# Designing a Nanobody Against 3-Isopropylmalate Dehydratase

The target is a bacterial 3-isopropylmalate dehydratase, possibly a single domain of it.

Target sequence: MNAARVEGVATVLGDDVDTDTIFPGRWLAVLRPEDQAKHLFETLGEGVRQQVMAGGLVVGGWNFGCGSSREHAVTAMIGAGVRLVVAKSFSRIFFRNAVNNGLAVVMNEALAATIRDGDRVQADLRSGEAVVAGAPHRFTPLPPEVLEILTAGGLWAAKTGRRGVEA

Starting nanobody, the first baseline, numbered sequentially along the chain: EVQLVESGGGLVQPGGSLRLSCTTSTSLSNIRRSGWYRQAPGKQRELVASISKYGGTGYADSMKGRFTISRDNARNTVFLEMNNLTTEDTAVYYCNANIFQGPGNLVDYWGQGTQVTVSS

The predicted pose of the binder on its target:
């Protein structure tokens, strides 16, 4: 699958989903993403984690990832198989952590407002084209430098993969 | 306060079918996601099926193909159609509603449960 093309079924959460809501602080000693995923969204009800794991797409409102600078929130979502987060806005630190770890993020008020819980969503991060429940939508494509990092699988992967060409 | 009332449980032979109903005290349009969970003796409660207010469904892997979740908005009712039942399906089945309660918050409401017993 093209790394710039992502698809999934949406779990819609809403405004002000902070990093403690995403991944509770009591589990910070848990290091592996696949183990972190067991605690993802655990305070939001019994079914939210399973819905997220099955669908692979999370939709937020304003201020997604606000609160502490907790990289575990990003790595827990990756461990759960989340391929894309769409939100009206992100905290700057969360957005940076997501890109650096290879978690695709789209900040777009109209797109986030259009996606309904349970919708199948397809998005091409390079072209800015999306399909939401079979209907076409557009969003501003990610900047080329951000997209390069995401398609390589994160900042570390982008740096090591690029350096091999020089030899 | 949201109240959920389950019905349709009972005793059935292996291979049989049951239809569970859950009537809600609020419009289904007010519920982010409705669901059915079950708890067998000595086990943790597990998701069986769920449905969003817009009709998107989800199923636990072991139930897919045998169980169908649906809803009737006019009656504020969520259904679970269960087919080809085995003794492993014996459990208390709970209706669940997951609802927005403000910024960053979702809250579960639960019914009291209905017993399903599959016995030969």
């Amino acid at each position: 699958m093209n790394a710039a093309r992502v698809e999934g079924v949406a779990t819609v959460l809403g405004d002000d989903v902070d990093t403690d809501t995403i991944f509770p602080g009591r589990w910070l000693a848990v290091l592996r993403p696949e183990d972190q995923a067991k605690h993802l969204f655990e305070t939001l009800g019994e079914g939210v984690r399973q819905q997220v794991m099955a669908g692979g797409l999370v939709v937020g409102g304003w201020n997604f990832g606000c609160g502490s600078s907790r990289e575990h929130a990003v790595t827990a979502m990756i461990g759960a198989g989340v391929r894309l987060v769409v939100a009206k806005s992100f905290s700057r630190i969360f957005f940076r952590n997501a890109v650096n770890n290879g978690l695709a993020v789209v900040m777009n008020e109209a797109l986030a407002a259009t996606i309904r819980d349970g919708d199948r969503v397809q998005a091409d991060l390079r072209s800015g084209e999306a399909v939401v429940a079979g209907a076409p939508h557009r969003f501003t494509p990610l900047p080329p430098e951000v997209l390069e990092i995401l398609t390589a699988g994160g900042l570390w992967a982008a740096k090591t993969g690029r350096r091999g060409v020089e030899a | 306060e949201v109240q959920l009332v389950e019905s349709g449980g009972g005793l059935v032979q292996p291979g049989g079918s049951l239809r569970l109903s859950c009537t809600t005290s609020t419009s289904l349009s007010n519920i982010r996601r409705s669901g059915w969970y079950r708890q067998a003796p000595g086990k943790q409660r597990e998701l069986v099926a769920s449905i969003s207010k817009y009709g998107g469904t989800g199923y636990a892997d072991s139930m897919k193909g045998r169980f169908t979740i649906s809803r009737d908005n006019a009656r504020n009712t969520v259904f679970l159609e269960m087919n080809n039942l085995t003794t492993e399906d014996t459990a208390v089945y709970y209706c669940n509603a997951n609802i927005f309660q403000g910024p960053g918050n979702l809250v579960d409401y639960w019914g009291q449960g209905t017993q399903v017993t599959v016995s030969s």

Nothing here was tested at the bench: the structures, and every effect on binding, are a model's predictions.

## 1. Arg33→Tyr + Gly58→Tyr

Arg33→Tyr + Gly58→Tyr was predicted to weaken the complex with the target severely, so the baseline stayed. In the baseline, Arg33 in CDR1 lay against the target's Gln51 and formed a salt bridge with its Asp117. Gly58 in CDR2 had no steady contact. The model could not place the double mutant reliably. Tyrosine carries no positive charge to offer Asp117, which probably contributed, though the two mutations were not separated.

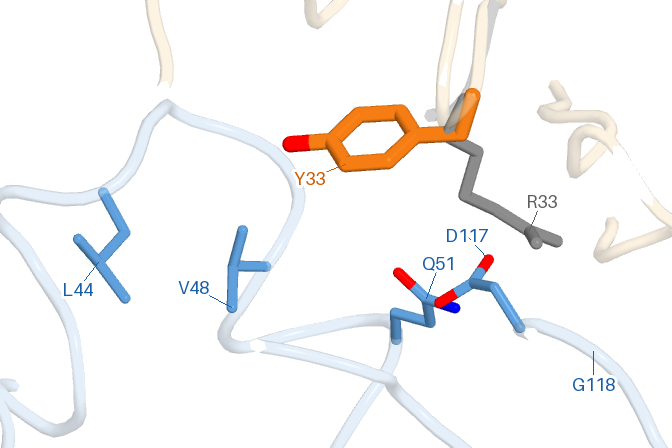
Arg33→Tyr laid onto the earlier pose, near target residues Gln51 and Asp117; the old side chain is gray, the new one orange and the target's residues blue. Here and below, any dashes link polar atoms that lie close in one sampled model; the description keeps to bonds found in a majority of the models.

## 2. Ser52→Ala + Leu106→Asn

Ser52→Ala + Leu106→Asn was predicted to be highly unfavorable for binding, and the baseline was kept. Ser52 in CDR2 had hydrogen-bonded to the backbone of the target's Asp117, while Leu106 in CDR3 rested on its Leu44. No dependable pose came back. Alanine cannot make the serine's side-chain hydrogen bond, and asparagine puts a polar group beside a greasy leucine; either change, or both, may have hurt.

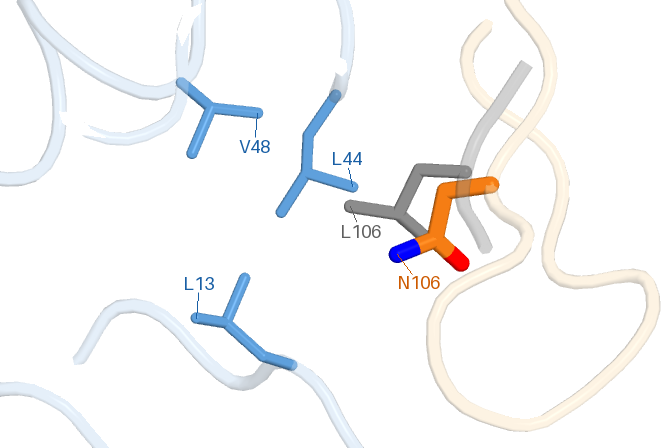
Leu106→Asn laid onto the earlier pose, with target residues Leu13, Leu44 and Val48.

## 3. Arg32→Tyr + Ser52→Gln + Leu106→Tyr

With Arg32→Tyr + Ser52→Gln + Leu106→Tyr in the binder, predicted affinity for the target fell steeply, leaving the baseline in place. Arg32, in CDR1, had hydrogen-bonded to the target's Gln51 and paired with Asp117 through charge. Ser52 and Leu106 held the contacts described in design 2. The new arrangement could not be modelled with confidence. Loss of the arginine's charge is a plausible cause, but three mutations at once leave the blame shared.

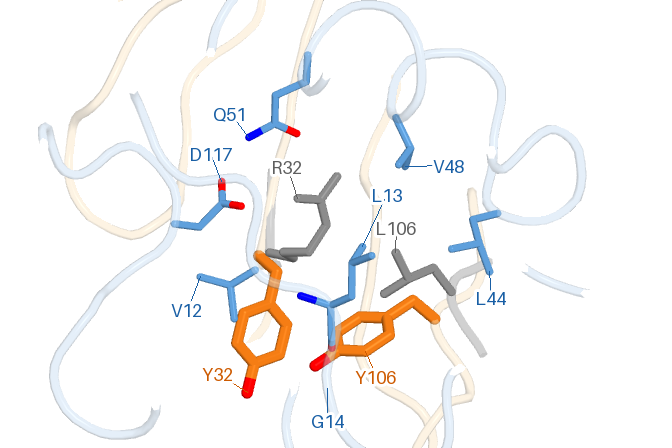
Arg32→Tyr and Leu106→Tyr laid onto the earlier pose, near target residues Leu44, Gln51 and Asp117.

## 4. Phe100→Tyr + Pro103→Lys

Predicted affinity after Phe100→Tyr + Pro103→Lys stood above that of the baseline, so both mutations were carried forward. Both positions are in CDR3. Phe100 had rested on the target's Leu13; Tyr100 kept that contact, reached Val12 and hydrogen-bonded to Val12's backbone. Pro103 had lain against Asp16, whereas Lys103 made only light contact with Asp15 and Asp16. The tyrosine's hydroxyl, which phenylalanine lacks, probably helped, although the lysine's share is unknown.

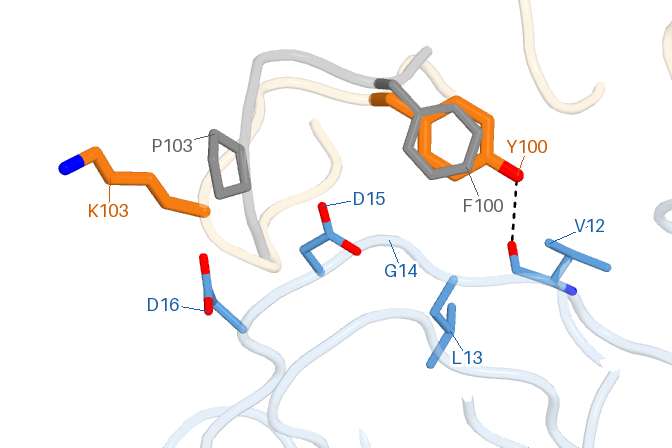
Phe100→Tyr and Pro103→Lys, with target residues Val12, Leu13, Asp15 and Asp16.

## 5. Arg32→Tyr + Leu106→Val + Asp108→Asn

The complex formed by the target and the binder bearing Arg32→Tyr + Leu106→Val + Asp108→Asn was predicted to be much looser than with the baseline, which stood. Arg32 again gave up its charge pairing with the target's Asp117. Leu106 had covered Leu44, and Asp108, also in CDR3, had touched Gly45 and hydrogen-bonded to Glu46's backbone. The model settled on no trustworthy pose. Valine's smaller side chain may have covered Leu44 less well, but no single mutation can be blamed.

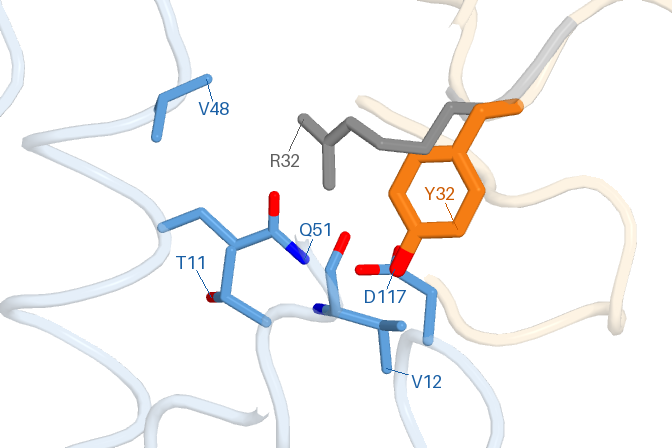
Arg32→Tyr laid onto the earlier pose, near target residues Gln51 and Asp117.

## 6. Arg33→Asn + Lys103→His

Arg33→Asn + Lys103→His was predicted to weaken the complex with the target greatly, and the baseline remained. Arg33 had still been bridging to the target's Asp117 and lying on Gln51; Lys103 had only grazed Asp15 and Asp16. The mutant's pose was too uncertain to read new contacts from. Asparagine is polar but uncharged, so it could not replace the salt bridge, a likelier source of trouble than the lightly engaged position 103.

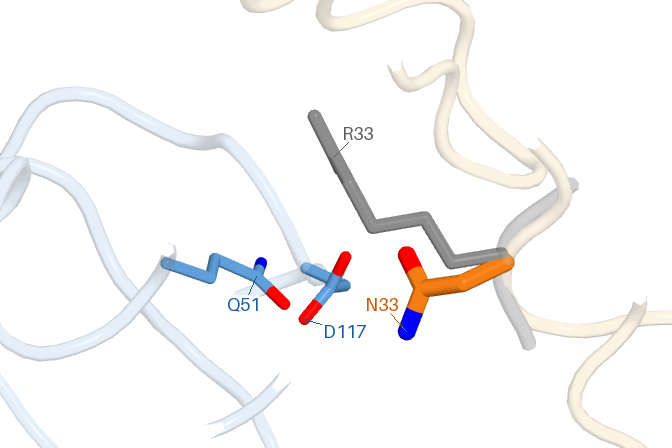
Arg33→Asn laid onto the earlier pose, with target residues Gln51 and Asp117.

## 7. Arg33→Tyr + Asn105→Asp

Arg33→Tyr + Asn105→Asp was predicted to be very unfavorable for binding; the baseline was unchanged. Arg33 lost the same partners as before, Gln51 and Asp117 on the target. Asn105, in CDR3, had made only slight contact with Leu44. Once more the modelled complex was unreliable. The missing arginine charge is the simplest suspect, though aspartate also brought a negative charge to a loop facing several acidic target residues.

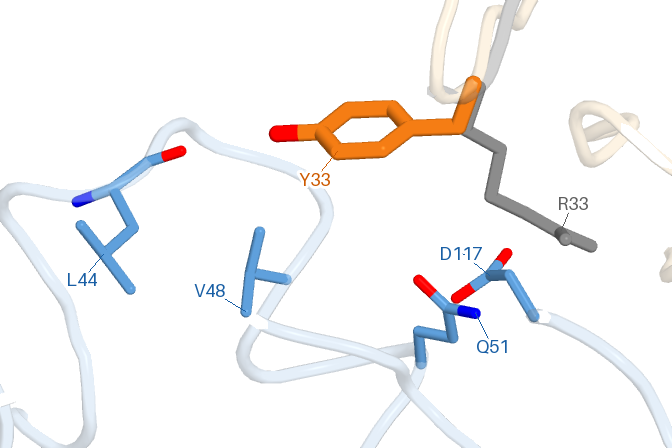
Arg33→Tyr laid onto the earlier pose, near target residues Leu44, Gln51 and Asp117.

## 8. Ser52→Tyr + Gly104→Phe

With Ser52→Tyr + Gly104→Phe in the binder, predicted affinity for the target dropped sharply, and the baseline held. Ser52 had bonded to the backbone of the target's Asp117; Gly104, in CDR3, had shared a backbone-to-backbone hydrogen bond with Asp15. Neither contact could be traced in a credible new pose. Two small residues became bulky aromatic ones, which may have disturbed a close fit, but the result does not show which mattered.

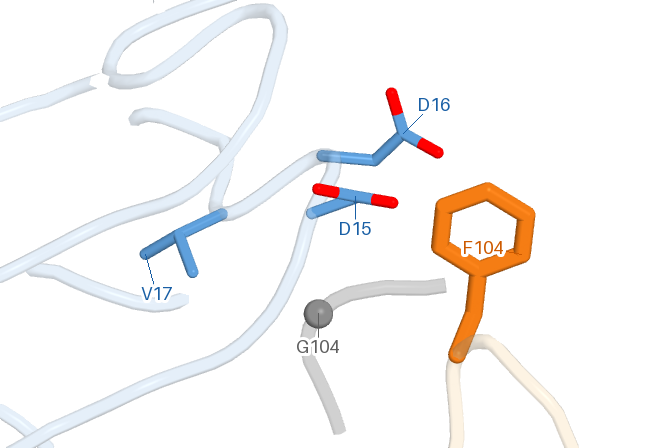
Gly104→Phe laid onto the earlier pose, with target residues Asp15, Asp16 and Val17.

## 9. Arg33→Asn + Asp108→Tyr

Predicted affinity after Arg33→Asn + Asp108→Tyr stood far below that of the baseline, which was retained. Arg33 had supplied the charge facing the target's Asp117, and Asp108 had hydrogen-bonded to Glu46's backbone while touching Gly45. The model found no convincing placement. Asparagine again lacked the needed charge; the effect of tyrosine at 108 cannot be separated from that.

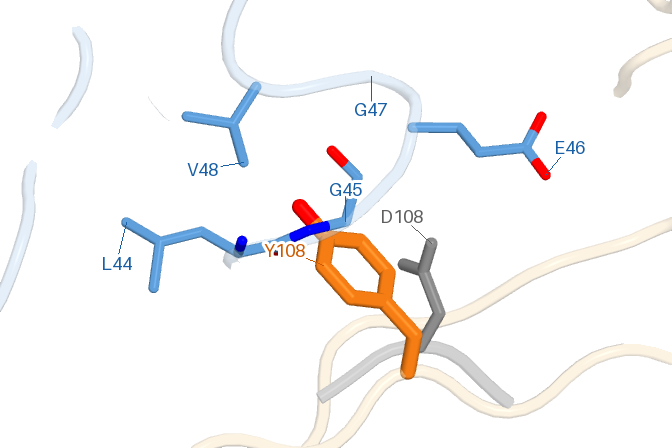
Asp108→Tyr laid onto the earlier pose, near target residues Gly45, Glu46 and Gly47.

## 10. Arg33→Tyr + Lys103→Arg

The complex formed by the target and the binder bearing Arg33→Tyr + Lys103→Arg was predicted to be far looser than with the baseline, so neither mutation was kept. Lys103→Arg preserved a positive charge near the target's Asp15 and Asp16. Arg33→Tyr removed one facing Asp117. No firm pose emerged, but the loss at position 33 is the more likely cause, because the change at 103 was chemically mild.

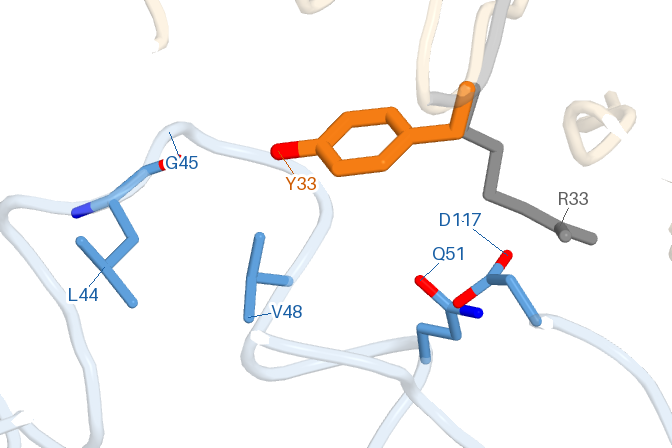
Arg33→Tyr laid onto the earlier pose, with target residues Gln51 and Asp117.

## 11. Ser52→Ala + Tyr100→Phe + Gly104→Ala

Ser52→Ala + Tyr100→Phe + Gly104→Ala was predicted to weaken the complex with the target markedly, and the baseline stayed. This time the contacts could be read. Ala52 only brushed the target's Asp117, without the serine's hydrogen bond. Phe100 lost the bond to Val12's backbone and lay on Leu13 and Gly14. Ala104 touched Asp15 but lost the backbone pairing. Three lost hydrogen bonds plausibly explain the drop together, not singly.

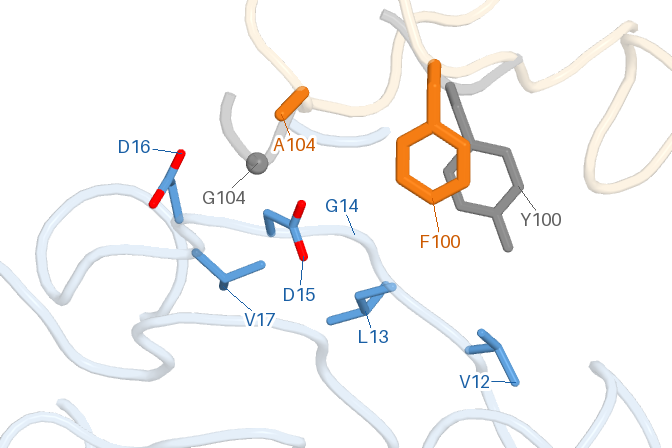
Tyr100→Phe and Gly104→Ala, with target residues Val12, Leu13, Gly14 and Asp15.

## 12. Tyr100→Phe + Lys103→Gly

Tyr100→Phe + Lys103→Gly was predicted to be strongly unfavorable for binding, leaving the baseline as it was. Phe100 again kept Leu13 and gained Gly14 on the target, but lost Val12 and the hydrogen bond to its backbone. Gly103 touched the acidic loop as lightly as Lys103 had. The missing hydroxyl is the clearest change, though losing the lysine's charge may also have counted.

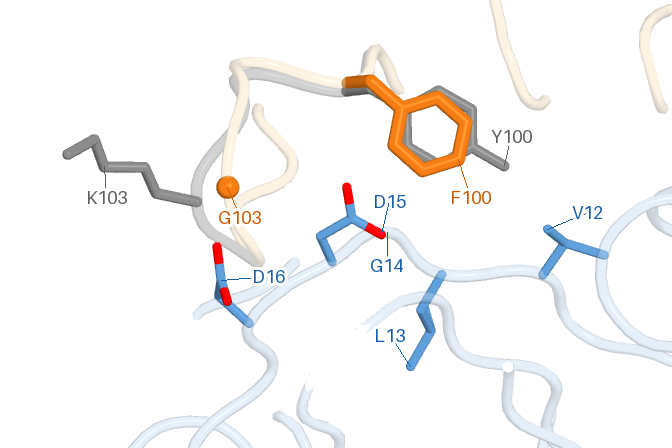
Tyr100→Phe and Lys103→Gly, with target residues Val12, Leu13, Gly14 and Asp16.

## 13. Lys103→Pro + Gly104→Leu + Leu106→Phe

With Lys103→Pro + Gly104→Leu + Leu106→Phe in the binder, predicted affinity for the target rose, and all three became part of the baseline. The binder shifted its pose. Pro103 had no steady contact; Leu104 gave up the backbone bond to Asp15 but covered the target's Val17; Phe106 reached Leu13, Leu44 and Val48. Arg33 gained a hydrogen bond to Ala10's backbone, while Asn98 lost one to Leu44's. Greater nonpolar coverage probably helped, but the shift prevents assigning credit.

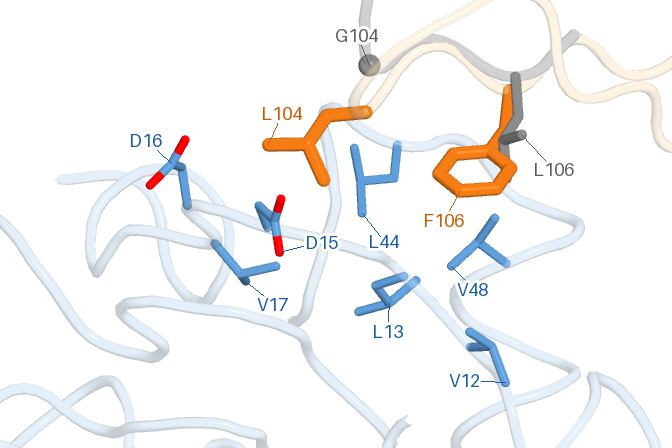
Gly104→Leu and Leu106→Phe, with the old binder laid onto the new pose, near target residues Leu13, Val17, Leu44 and Val48.

## 14. Ser50→Phe + Ser52→Tyr + Asn98→Thr

Predicted affinity after Ser50→Phe + Ser52→Tyr + Asn98→Thr stood well below that of the baseline, which was kept. Ser50 in CDR2 had lightly touched the target's Gln51, Ser52 still hydrogen-bonded to Asp117's backbone, and Asn98 in CDR3 now made only slight contacts. The modelled pose was not dependable. Two serines swapped for large aromatics may have crowded the interface, but the contacts cannot confirm it.

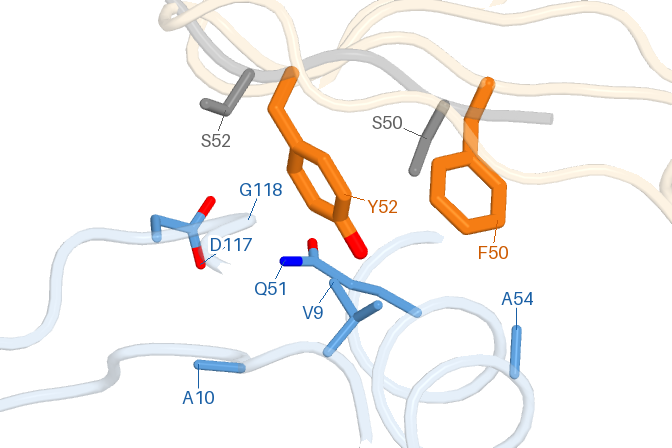
Ser50→Phe and Ser52→Tyr, with target residues Ala10, Gln51, Ala54 and Asp117.

## 15. Tyr54→Leu + Phe106→Tyr

The complex formed by the target and the binder bearing Tyr54→Leu + Phe106→Tyr was predicted to be much looser than with the baseline, so both were dropped. Tyr54 in CDR2 had lain against the target's Arg116, and Phe106 against Leu13, Leu44 and Val48. No reliable pose resulted. Leucine lacks the aromatic ring, and tyrosine brings a polar hydroxyl to a nonpolar patch; either could have contributed.

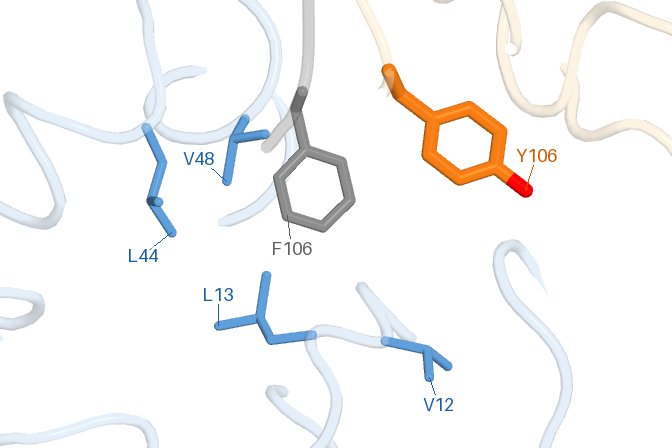
Phe106→Tyr laid onto the earlier pose, with target residues Leu13, Leu44 and Val48.

## 16. Leu104→Phe + Asn105→Arg

Leu104→Phe + Asn105→Arg was predicted to strengthen the complex with the target, and both mutations entered the baseline. Leu104 had touched only Val17; Phe104 covered Asp16, Val17, Thr21 and Leu44. Position 105 had no steady contact before or after. The larger aromatic side chain is therefore the likelier source of the gain, though arginine was not tested alone.

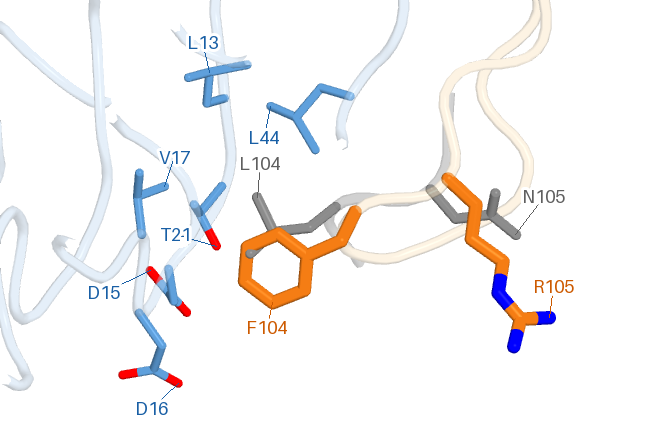
Leu104→Phe and Asn105→Arg, with target residues Asp16, Val17, Thr21 and Leu44.

## 17. Ser52→Gly + Thr57→Gly + Phe104→Val

Ser52→Gly + Thr57→Gly + Phe104→Val was predicted to be extremely unfavorable for binding, and the baseline stood. Ser52 had bonded to the backbone of the target's Asp117, Thr57 in CDR2 had lightly met Val9 and Gly118, and Phe104 had spanned four residues. The model gave no secure pose. Glycine has no side chain to make the serine's bond, and valine is much smaller than phenylalanine; both losses may have mattered.

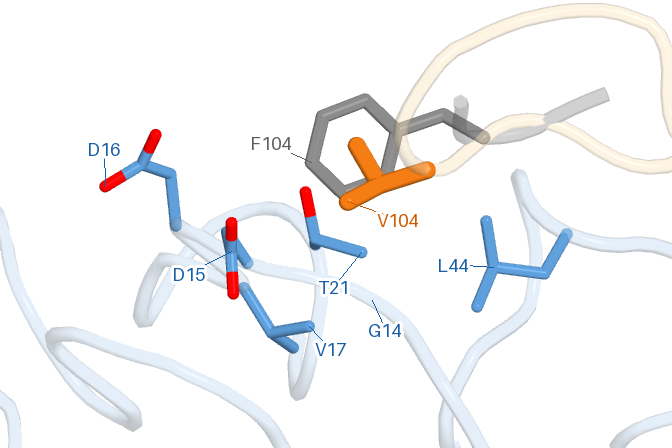
Phe104→Val, with target residues Asp16, Val17, Thr21 and Leu44.

## The final design

The best design overall was number 16, predicted to bind far better than the start. It differs by Phe100→Tyr, Gly104→Phe, Asn105→Arg and Leu106→Phe, with proline back at 103.

Final nanobody sequence: EVQLVESGGGLVQPGGSLRLSCTTSTSLSNIRRSGWYRQAPGKQRELVASISKYGGTGYADSMKGRFTISRDNARNTVFLEMNNLTTEDTAVYYCNANIYQGPFRFVDYWGQGTQVTVSS

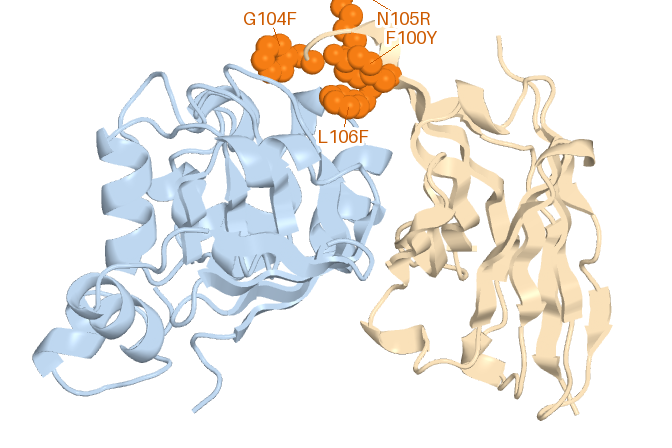
The whole final complex, with the target pale blue, the binder pale orange and the side chains that differ from the start shown as orange spheres.

## What this target wants from a binder

The predictions favor positive charge in CDR1. Arg32 and Arg33 both face the target's Asp117, and every design that replaced either with tyrosine or asparagine fell far behind, though always alongside other mutations. In CDR2, they favor a small side chain at 52 that can hydrogen-bond to Asp117's backbone: alanine, glycine, glutamine and tyrosine all appeared in losing combinations. Tyr54, against Arg116, is worth keeping, on thinner evidence.

In CDR3, the nonpolar patch around Leu13, Val17, Leu44 and Val48 favors phenylalanine at 104 and 106. Context matters: Phe104 accompanied a large loss in the earlier pose, together with a mutation at 52, but a gain after the pose shifted. At 106, avoid polar asparagine or tyrosine and the smaller valine. Tyrosine at 100 fared better than phenylalanine in every comparison, yet it is not among the main contacts of the final pose. Asp108 is best left alone, since it hydrogen-bonds to the target's backbone and both designs that changed it lost. Position 103 carries little of the interface, and its own effect remains unresolved.